# Binder design notes: Mce-associated membrane protein from Mumia

Target, Mce-associated membrane protein: MTLIAWLLAVLGILQTADAAPWPERLAELDAARGRAFVQADASLLDRVYVAGSTERRADARLLRRYRDRDLELDQVRLEVRSVVVERRGDRTTVLRVVDRLAPVRVRSPGGRWTTLPADAPTERRVALRRTARGWRIAAIERLAG

Starting binder, a 69-residue minibinder: MSSKISSDDLEAIISLPLMVYFSRAVDGFDDDDDDDDDFEELYRRFKRNRKGSSMSFEEFKEAFRRFLR

The predicted pose of the binder on its target:
């Protein structure tokens, strides 16, 4: 590969390969996150977050509170309104995301399923890092307004 | 309803931690934080979801804290 062809490939990779369908990658991470709550399995959060992240610990703590109360959850998913690539590097990507939690179904033991109210959309900055096992969420920051 | 939380209010309360953590709407949400400023945003979201509720801010904080415990 000549130097010029390498430079063109790198420029294309920086724009197109790292712009590979981030909405679809985010949806896969969000789906794994939702499955952790539906299956009451905190180990699934390792498919979502970088190791040791504050966000992983927060999700695990929340999952435990529902599990300790024997509350079953269903349909835990984020409805994404927009995804914009704010910054892209070799091993890091920052997205601006507008999404909301879709209505969740919840049940206590012996009870019927109840649909919880949907959340309003909010905007957040999602920082992702490429790991040996794929892309993972490293941090989430809510944006004002 | 001074002594009992309605089922609709309870359902709205248990939904808030999912909404907050998934949306990241409130920073530092954990068991050790009893600051009223943190609860004020949660109460606004609760009232938005339960516009007919008569639950006071103090009643809301107690109910929400019990869920987190």
């Amino acid at each position: 590969m000549t130097l010029i062809a390498w430079l063109l490939a790198v420029l294309g990779i920086l724009q197109t390969a790292d712009a590979a369908p981030w909405p679809e990658r985010l949806a896969e991470l969000d789906a794994a996150r939702g499955r952790a709550f539906v299956q009451a399995d905190a180990s699934l959060l390792d498919r979502v977050y970088v190791a040791g992240s504050t966000e992983r610990r927060a999700d695990a703590r929340l999952l435990r509170r529902y599990r300790d109360r024997d509350l079953e959850l269903d349909q835990v998913r984020l409805e994404v309104r927009s995804v914009v690539v704010e910054r892209r590097g070799d091993r890091t990507t920052v997205l601006r995301v507008v999404d909301r939690l879709a209505p969740v179904r919840v049940r206590s033991p012996g009870g019927r399923w109840t649909t919880l109210p949907a959340d309003a959309p909010t905007e957040r900055r999602v920082a992702l890092r490429r790991t040996a096992r794929g892309w993972r969420i490293a941090a989430i920051e809510r944006l004002a307004g | 309803m001074s002594s009992k939380i309605s089922s609709d209010d309870l359902e709205a309360i248990i939904s808030l931690p999912l909404m907050v953590y998934f949306s990241r709407a409130v920073d530092g949400f954990d068991d050790d934080d009893d600051d009223d400023d943190d609860f004020e945003e949660l109460y606004r979201r609760f009232k938005r979801n339960r516009k007919g509720s008569s639950m006071s801010f103090e009643e809301f904080k107690e109910a929400f804290r019990r869920f987190l415990r």

No laboratory measurements lie behind this page: the structures and the binding effects are all computational predictions.

## 1. Arg24Leu and Arg45Gly

The first candidate combined Arg24Leu, in the loop after the binder's helix 1, with Arg45Gly in helix 2. The pair is predicted to diminish binding, so the starting design remained the running best. Arg24 had lain against target Arg142, and Arg45 had formed a salt bridge with target Asp119. The new contacts could not be modelled reliably, but glycine has no charge to offer Asp119, which may be part of the cost.

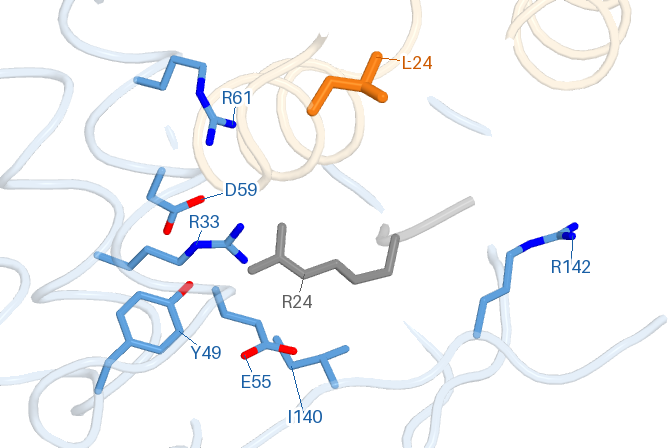
Close-up of Arg24Leu laid onto the earlier design's pose, with the old side chain gray, the new one orange and target residues, including Arg142 and Ile140, blue. The close-ups each come from a single predicted structure, whose polar contacts are dashed; the text follows the consensus of the predictions, so the two can differ.

## 2. Phe29Lys and Leu68Lys

This candidate placed lysine at loop position 29 and at position 68 in helix 3. The calculation disfavored it, and the running best stayed the same. Phe29 had only grazed target Arg61, while the backbone of Leu68 hydrogen bonded to target Arg65. No dependable pose showed what the lysines did, though adding positive charge close to two target arginines probably invited repulsion.

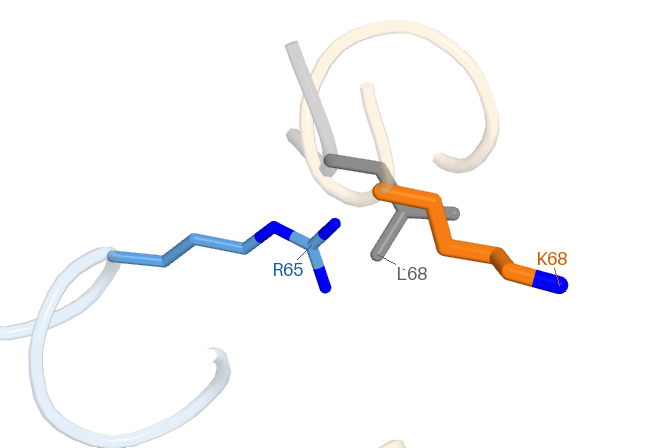
Close-up of Leu68Lys with target Arg65.

## 3. Tyr21Phe and Arg24Lys

Tyr21Phe in helix 1 was tried together with Arg24Lys in the loop. The predicted effect was close to neutral, and the candidate was not carried forward. In the running best, Tyr21 packed against target Ala58 and Leu62 and its backbone hydrogen bonded to target Arg33; Arg24 rested on target Arg142. The new contacts were too uncertain to read, but both swaps are conservative: phenylalanine keeps the aromatic ring and lysine keeps the positive charge.

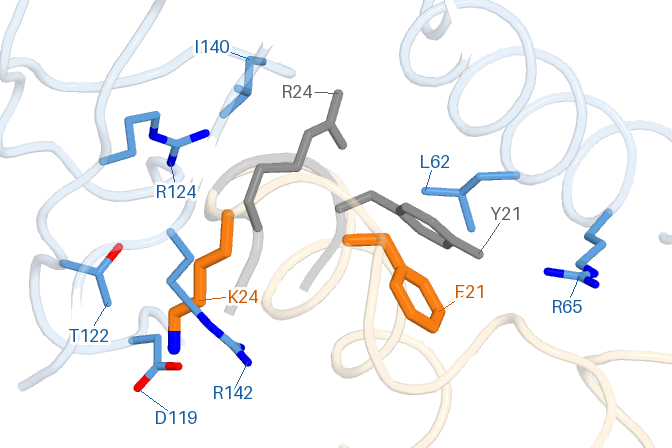
Close-up of Tyr21Phe and Arg24Lys with target residues including Leu62, Arg65 and Arg142.

## 4. Met19Gln and Arg24Gly

Here Met19Gln, in helix 1, came with Arg24Gly. The pair is predicted to boost binding, and it became the running best. Met19 had packed against target Pro117, Ala118 and Asp119. Gln19 kept its touch on Asp119 and used its side chain to hydrogen bond to the backbone of Pro117. Gly24 made only light contact with target Arg142. One plausible reason is that a polar side chain at 19 can satisfy exposed backbone in this target loop, though the share of each swap is unknown.

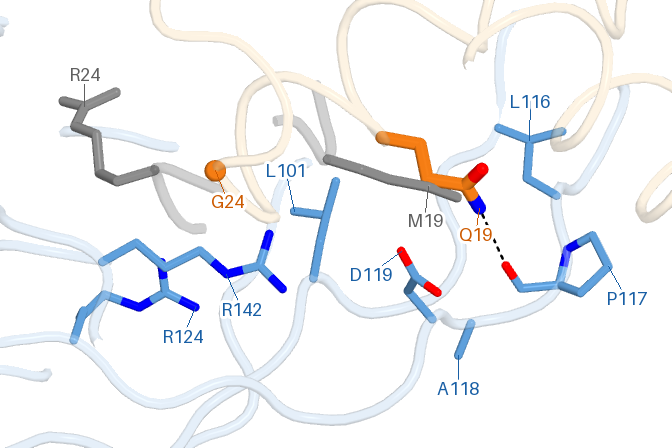
Close-up of Met19Gln and Arg24Gly with target residues including Pro117, Asp119 and Arg142.

## 5. Glu11Leu and Asn49Leu

Two polar residues became leucine: Glu11 near the start of helix 1 and Asn49 in helix 2. The predicted effect was positive, and this candidate became the running best. Glu11 had hydrogen bonded to target Thr114 as well as packing against it; Leu11 kept only the packing. Asn49 had brushed target Pro117, whereas Leu49 packed against both Leu116 and Pro117. Greasy side chains probably suit that nonpolar stretch of the target, but the two swaps were not separated.

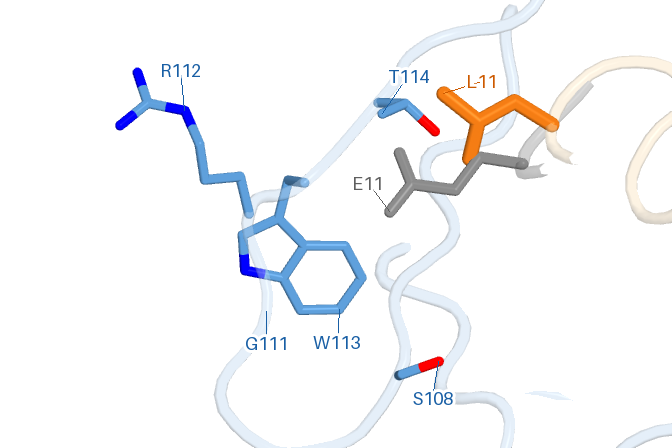
Close-up of Glu11Leu with target residues including Thr114 and Trp113.

## 6. Leu16Tyr and Phe29Met

Leu16Tyr in helix 1 was paired with Phe29Met in the loop. Together they are predicted to be damaging, and the running best was kept. Leu16 had scarcely met target Leu116, and Tyr16 held no lasting contact. Phe29 had packed against target Leu62 while its backbone hydrogen bonded to Arg61; Met29 did neither. Gln19 also lost its hydrogen bond to the backbone of Pro117. Losing the aromatic packing at 29 may have contributed.

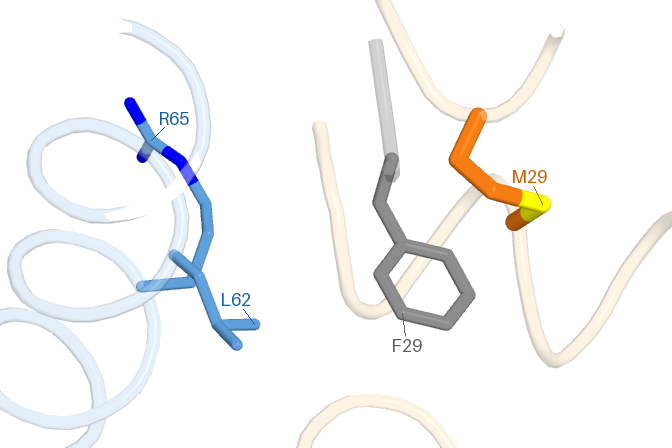
Close-up of Phe29Met with target Leu62 and Arg65.

## 7. Ile14Ala and Arg66Glu

Ile14Ala, in helix 1, was joined by Arg66Glu in helix 3. The calculation strongly disfavored the pair, so it was dropped. Both residues kept their backbone hydrogen bonds, to target Tyr66 and Arg69 respectively. What vanished was the packing of Ile14 against target Leu71 and Val106. Alanine is probably too small to fill that greasy space, although the charge reversal at 66 cannot be excluded as a factor.

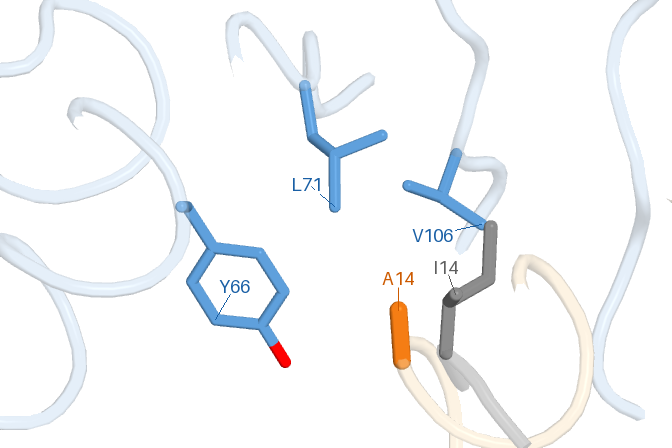
Close-up of Ile14Ala with target Tyr66, Leu71 and Val106.

## 8. Pro17Ala and Phe29Ala

This candidate carried alanine at position 17 in helix 1 and at loop position 29. It is predicted to diminish binding and did not replace the running best. Residue 17 touched target Leu62 and Tyr66 lightly both before and after. Phe29, by contrast, lost its packing on Leu62 and its backbone hydrogen bond to Arg61. The small alanine side chain at 29 is the more visible deficit, though nearby leucines also shifted.

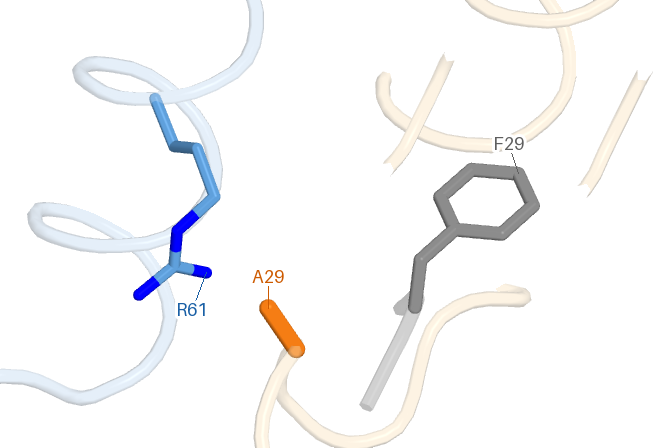
Close-up of Phe29Ala with target Arg61, the old binder laid onto the new pose.

## 9. Ser15Pro and Leu18Ile

Ser15Pro and Leu18Ile both fell in helix 1. The predicted effect was strongly negative, and the running best stood. Pro15 still packed against target Leu116. Ile18 held on to target Phe37 and Tyr66 and reached Val76, but lost Leu62, Leu73 and Val104. Isoleucine is as greasy as leucine but differently shaped, so a poorer fit is possible; the proline may matter too.

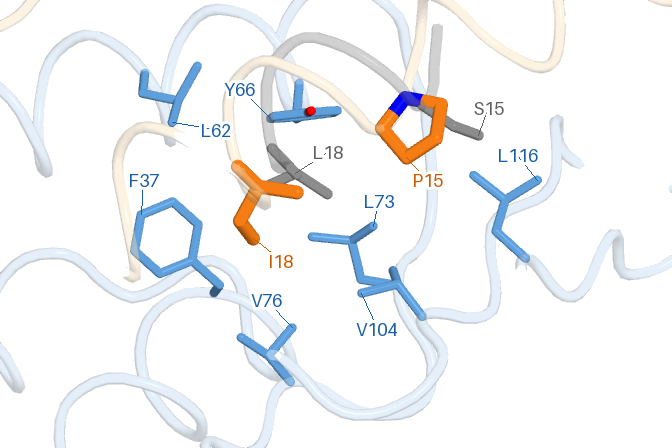
Close-up of Leu18Ile and Ser15Pro with target residues including Phe37, Leu73, Val104 and Leu116.

## 10. Ile14Leu and Phe67Leu

Leucine replaced Ile14 in helix 1 and Phe67 in helix 3. The calculation disfavored the combination, which was set aside. Leu14 kept its backbone hydrogen bond to target Tyr66 but traded packing on Leu71 and Val106 for packing on Leu116. Leu67 kept its backbone hydrogen bond to Arg69 while losing the packing of Phe67 on target Arg65, Tyr66 and Arg69. The missing aromatic ring at 67 may be one cause.

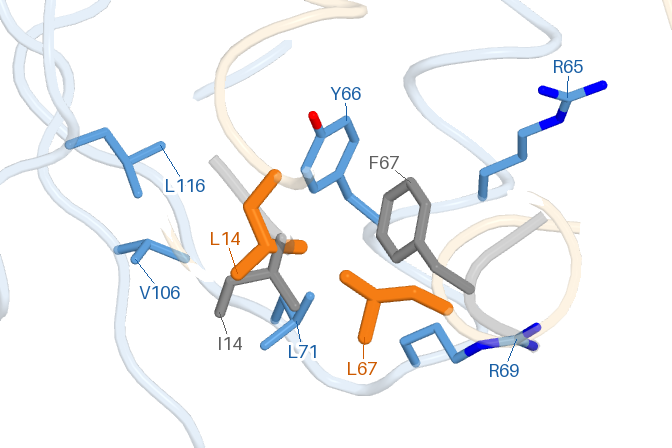
Close-up of Ile14Leu and Phe67Leu with target residues including Tyr66, Arg69, Leu71 and Leu116.

## 11. Phe22Leu and Phe67Leu

Phe67Leu returned, this time beside Phe22Leu in helix 1. The pair is predicted to be severely damaging, and the running best was unchanged. Phe22 had packed against target Arg33, Phe37, Val76, Leu78 and Leu101; Leu22 kept only Leu78 and Leu101, and the backbone hydrogen bond to Arg124 disappeared. Leu67 again lost its ring contacts. Leucine is probably too small to replace phenylalanine at 22, with position 67 adding to the uncertainty.

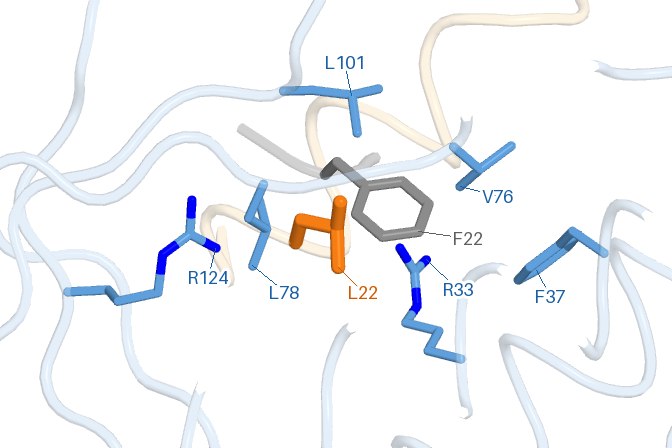
Close-up of Phe22Leu with target residues including Arg33, Phe37, Val76 and Leu101.

## 12. Tyr21Phe and Gly24Tyr

Tyr21Phe was tried again, now with Gly24Tyr. A large loss of binding is predicted, and the candidate was rejected. In this running best, Tyr21 packed against target Ala58, Asp59 and Leu62, and its side chain hydrogen bonded to Asp59. Gly24 sat lightly beside target Arg124 and Arg142. The new pose was unreliable. Because Tyr21Phe had earlier been part of a near-neutral pair, the bulk of Tyr24 is a reasonable suspect, though not an isolated one.

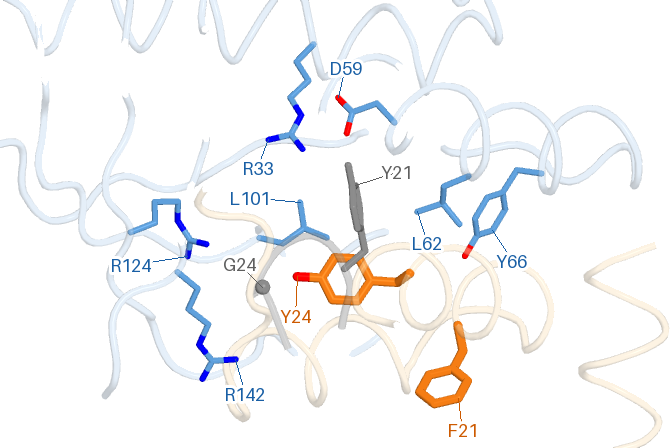
Close-up of Tyr21Phe and Gly24Tyr laid onto the earlier design's pose, with target residues including Asp59, Leu62 and Arg142.

## 13. Leu18Phe and Asp30Ser

Leu18Phe, in helix 1, came with Asp30Ser in the loop. The calculation disfavored this candidate by a wide margin, leaving the running best in place. Leu18 had packed among target Phe37, Leu62, Tyr66, Leu73 and Val104, while Asp30 only skirted Arg61 and Arg65. No trustworthy pose showed the replacements, but phenylalanine may be too large for the crowded spot leucine occupied.

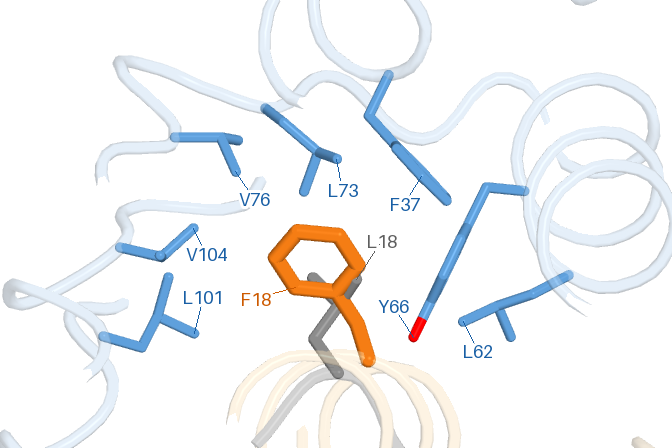
Close-up of Leu18Phe with target residues including Phe37, Leu62, Tyr66 and Leu73.

## 14. Leu11Ser and Ser23Trp

Leu11Ser and Ser23Trp changed opposite ends of helix 1. The pair is predicted to be tolerated, with essentially no net change, and was not adopted. Ser11 lost the firm packing on target Thr114. Trp23 gained broad contact, including target Leu78, Arg100, Thr122 and Arg142. The large aromatic surface may have offset losses elsewhere, among them the backbone hydrogen bond from Phe22 to Arg124.

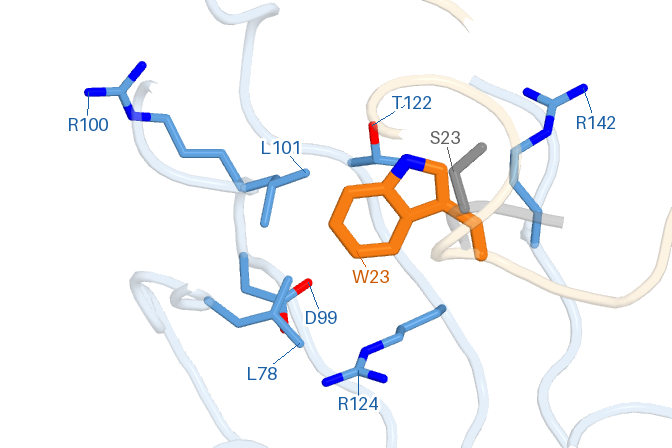
Close-up of Ser23Trp with target residues including Leu78, Arg100, Thr122 and Arg142, the old binder laid onto the new pose.

## 15. Phe22Trp and Arg66Asp

Phe22Trp was combined with Arg66Asp in helix 3. The predicted effect was about neutral, so the running best did not change. Trp22 gave up nearly all the packing of Phe22 and only skimmed target Ala58 and Arg142, while the backbone of Asp66 still hydrogen bonded to Arg69. The binder settled in a shifted pose, with Leu18 gaining contacts to Arg33 and Leu101. These contacts do not clearly explain the even result.

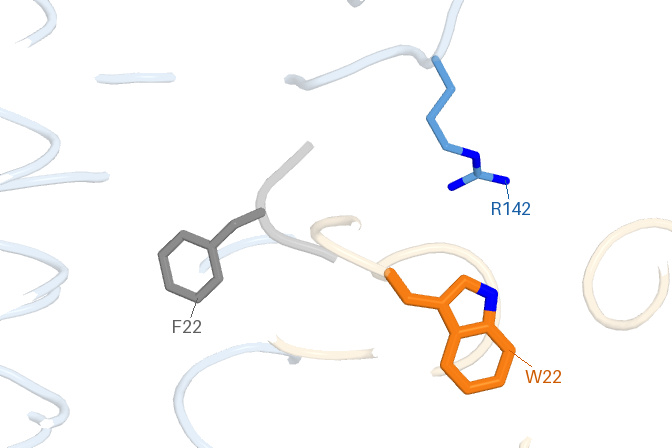
Close-up of Phe22Trp with target Arg142, the old binder laid onto the new pose.

## 16. Ile14Leu and Ala25Glu

Ile14Leu came back, paired with Ala25Glu in the loop after helix 1. The combination is predicted to be advantageous, and it became the running best. Leu14 kept its backbone hydrogen bond to target Tyr66 and its packing on Leu71, but lost Val106. Ala25 had hardly met target Arg142; Glu25 packed against it and formed a salt bridge. That pairing of opposite charges is a likely contributor.

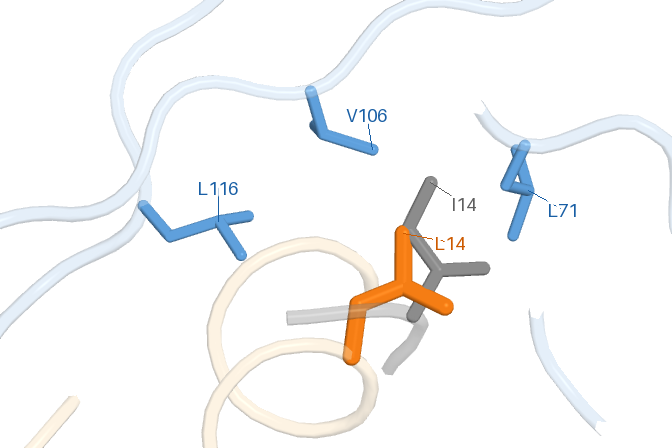
Close-up of Ile14Leu with target Leu71, Val106 and Leu116.

## 17. Gln19His and Val26Leu

Gln19His in helix 1 joined Val26Leu in the loop. The predicted effect was negative, and the running best was retained. His19 still packed against target Leu101 and Ala118, and its side chain hydrogen bonded to the backbone of Pro117 instead of Asp119. Leu26 lost the packing of Val26 on target Glu55, and Ser15 lost its own hydrogen bond to Pro117. The contacts do not show which change mattered most.

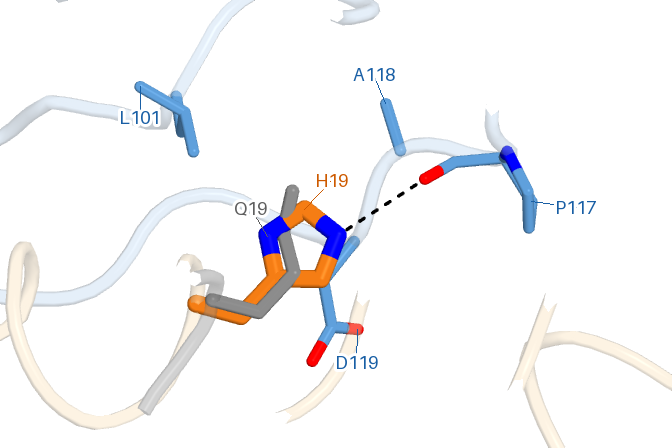
Close-up of Gln19His with target Leu101, Pro117, Ala118 and Asp119.

## 18. Asp31Glu and Glu41Ala

Asp31Glu in the acidic loop was matched with Glu41Ala in helix 2. Binding is predicted to stay much the same, and the swaps were not carried forward. Asp31 had no lasting target contact, whereas Glu31 formed a salt bridge with target Arg65. Glu41 had lightly approached target Arg142, and Ala41 did not. Gaining one charge contact while removing another acid may have roughly balanced out.

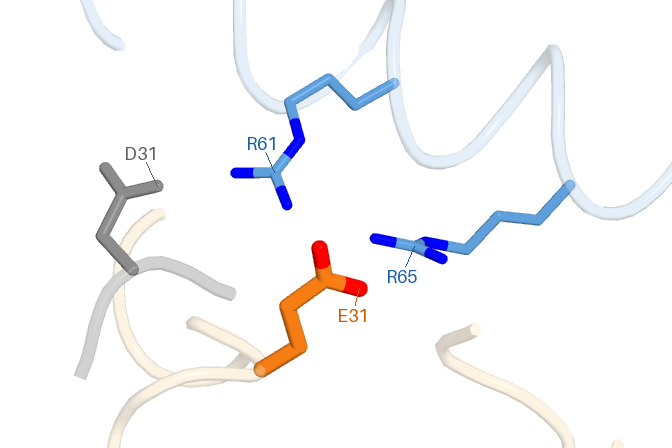
Close-up of Asp31Glu with target Arg61 and Arg65, the old binder laid onto the new pose.

## 19. Leu16Phe and Asp27Ile

Leu16Phe in helix 1 was tested with Asp27Ile in the loop. It is predicted to diminish binding, and the running best was kept. Residue 16 had no stable target contact before or after, and Asp27 had merely grazed target Thr54, a touch Ile27 lost. Gln19 no longer packed against Ala118, nor Leu68 against Arg65. These modest changes do not fully account for the outcome.

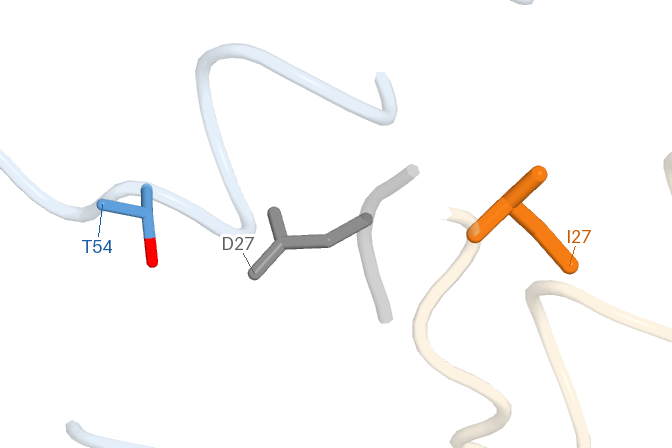
Close-up of Asp27Ile with target Thr54.

## The overall best

The candidate with Ile14Leu and Ala25Glu finished as the overall best. It also carries Glu11Leu, Met19Gln, Arg24Gly and Asn49Leu, and a large gain in binding over the starting design is predicted.

Overall best sequence: MSSKISSDDLLAILSLPLQVYFSGEVDGFDDDDDDDDDFEELYRRFKRLRKGSSMSFEEFKEAFRRFLR

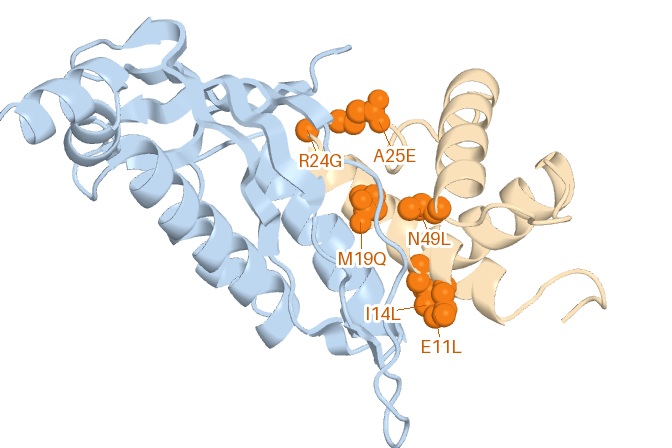
The whole final complex, with the target pale blue, the binder pale orange and the side chains that differ from the start shown as orange spheres.

## What this target wants from a binder

The predictions favor a greasy helix 1 set into the target's nonpolar groove. Leucine at 18 looks most specific: the candidates with isoleucine or phenylalanine there both fared much worse, although each carried a second swap. Position 14 needs more bulk than alanine, and leucine is acceptable in the best design. Phenylalanine suits 22; leucine there accompanied a large loss, while tryptophan came out even only in a shifted pose. Keeping aromatic residues at 29 and 67 also seems wise, since every candidate that replaced either was predicted to be worse.

Around target residues 114 to 119, the best design combines leucines at 11 and 49 with a glutamine at 19 whose side chain hydrogen bonds to the loop's backbone. Serine at 11 was tolerated alongside Trp23, so leucine there is not strictly required.

Charge matters at the edges. Glu25 faces target Arg142, Asp30 faces Arg61, and Arg45 and Arg48 face Asp119. The predictions favor acids near the target's arginines and bases near Asp119. Lysines near target Arg61 and Arg65 are best avoided, as is a bulky tyrosine at 24, where glycine fits the best design. Because swaps were always made in pairs, these remain leads for single-swap tests rather than settled rules.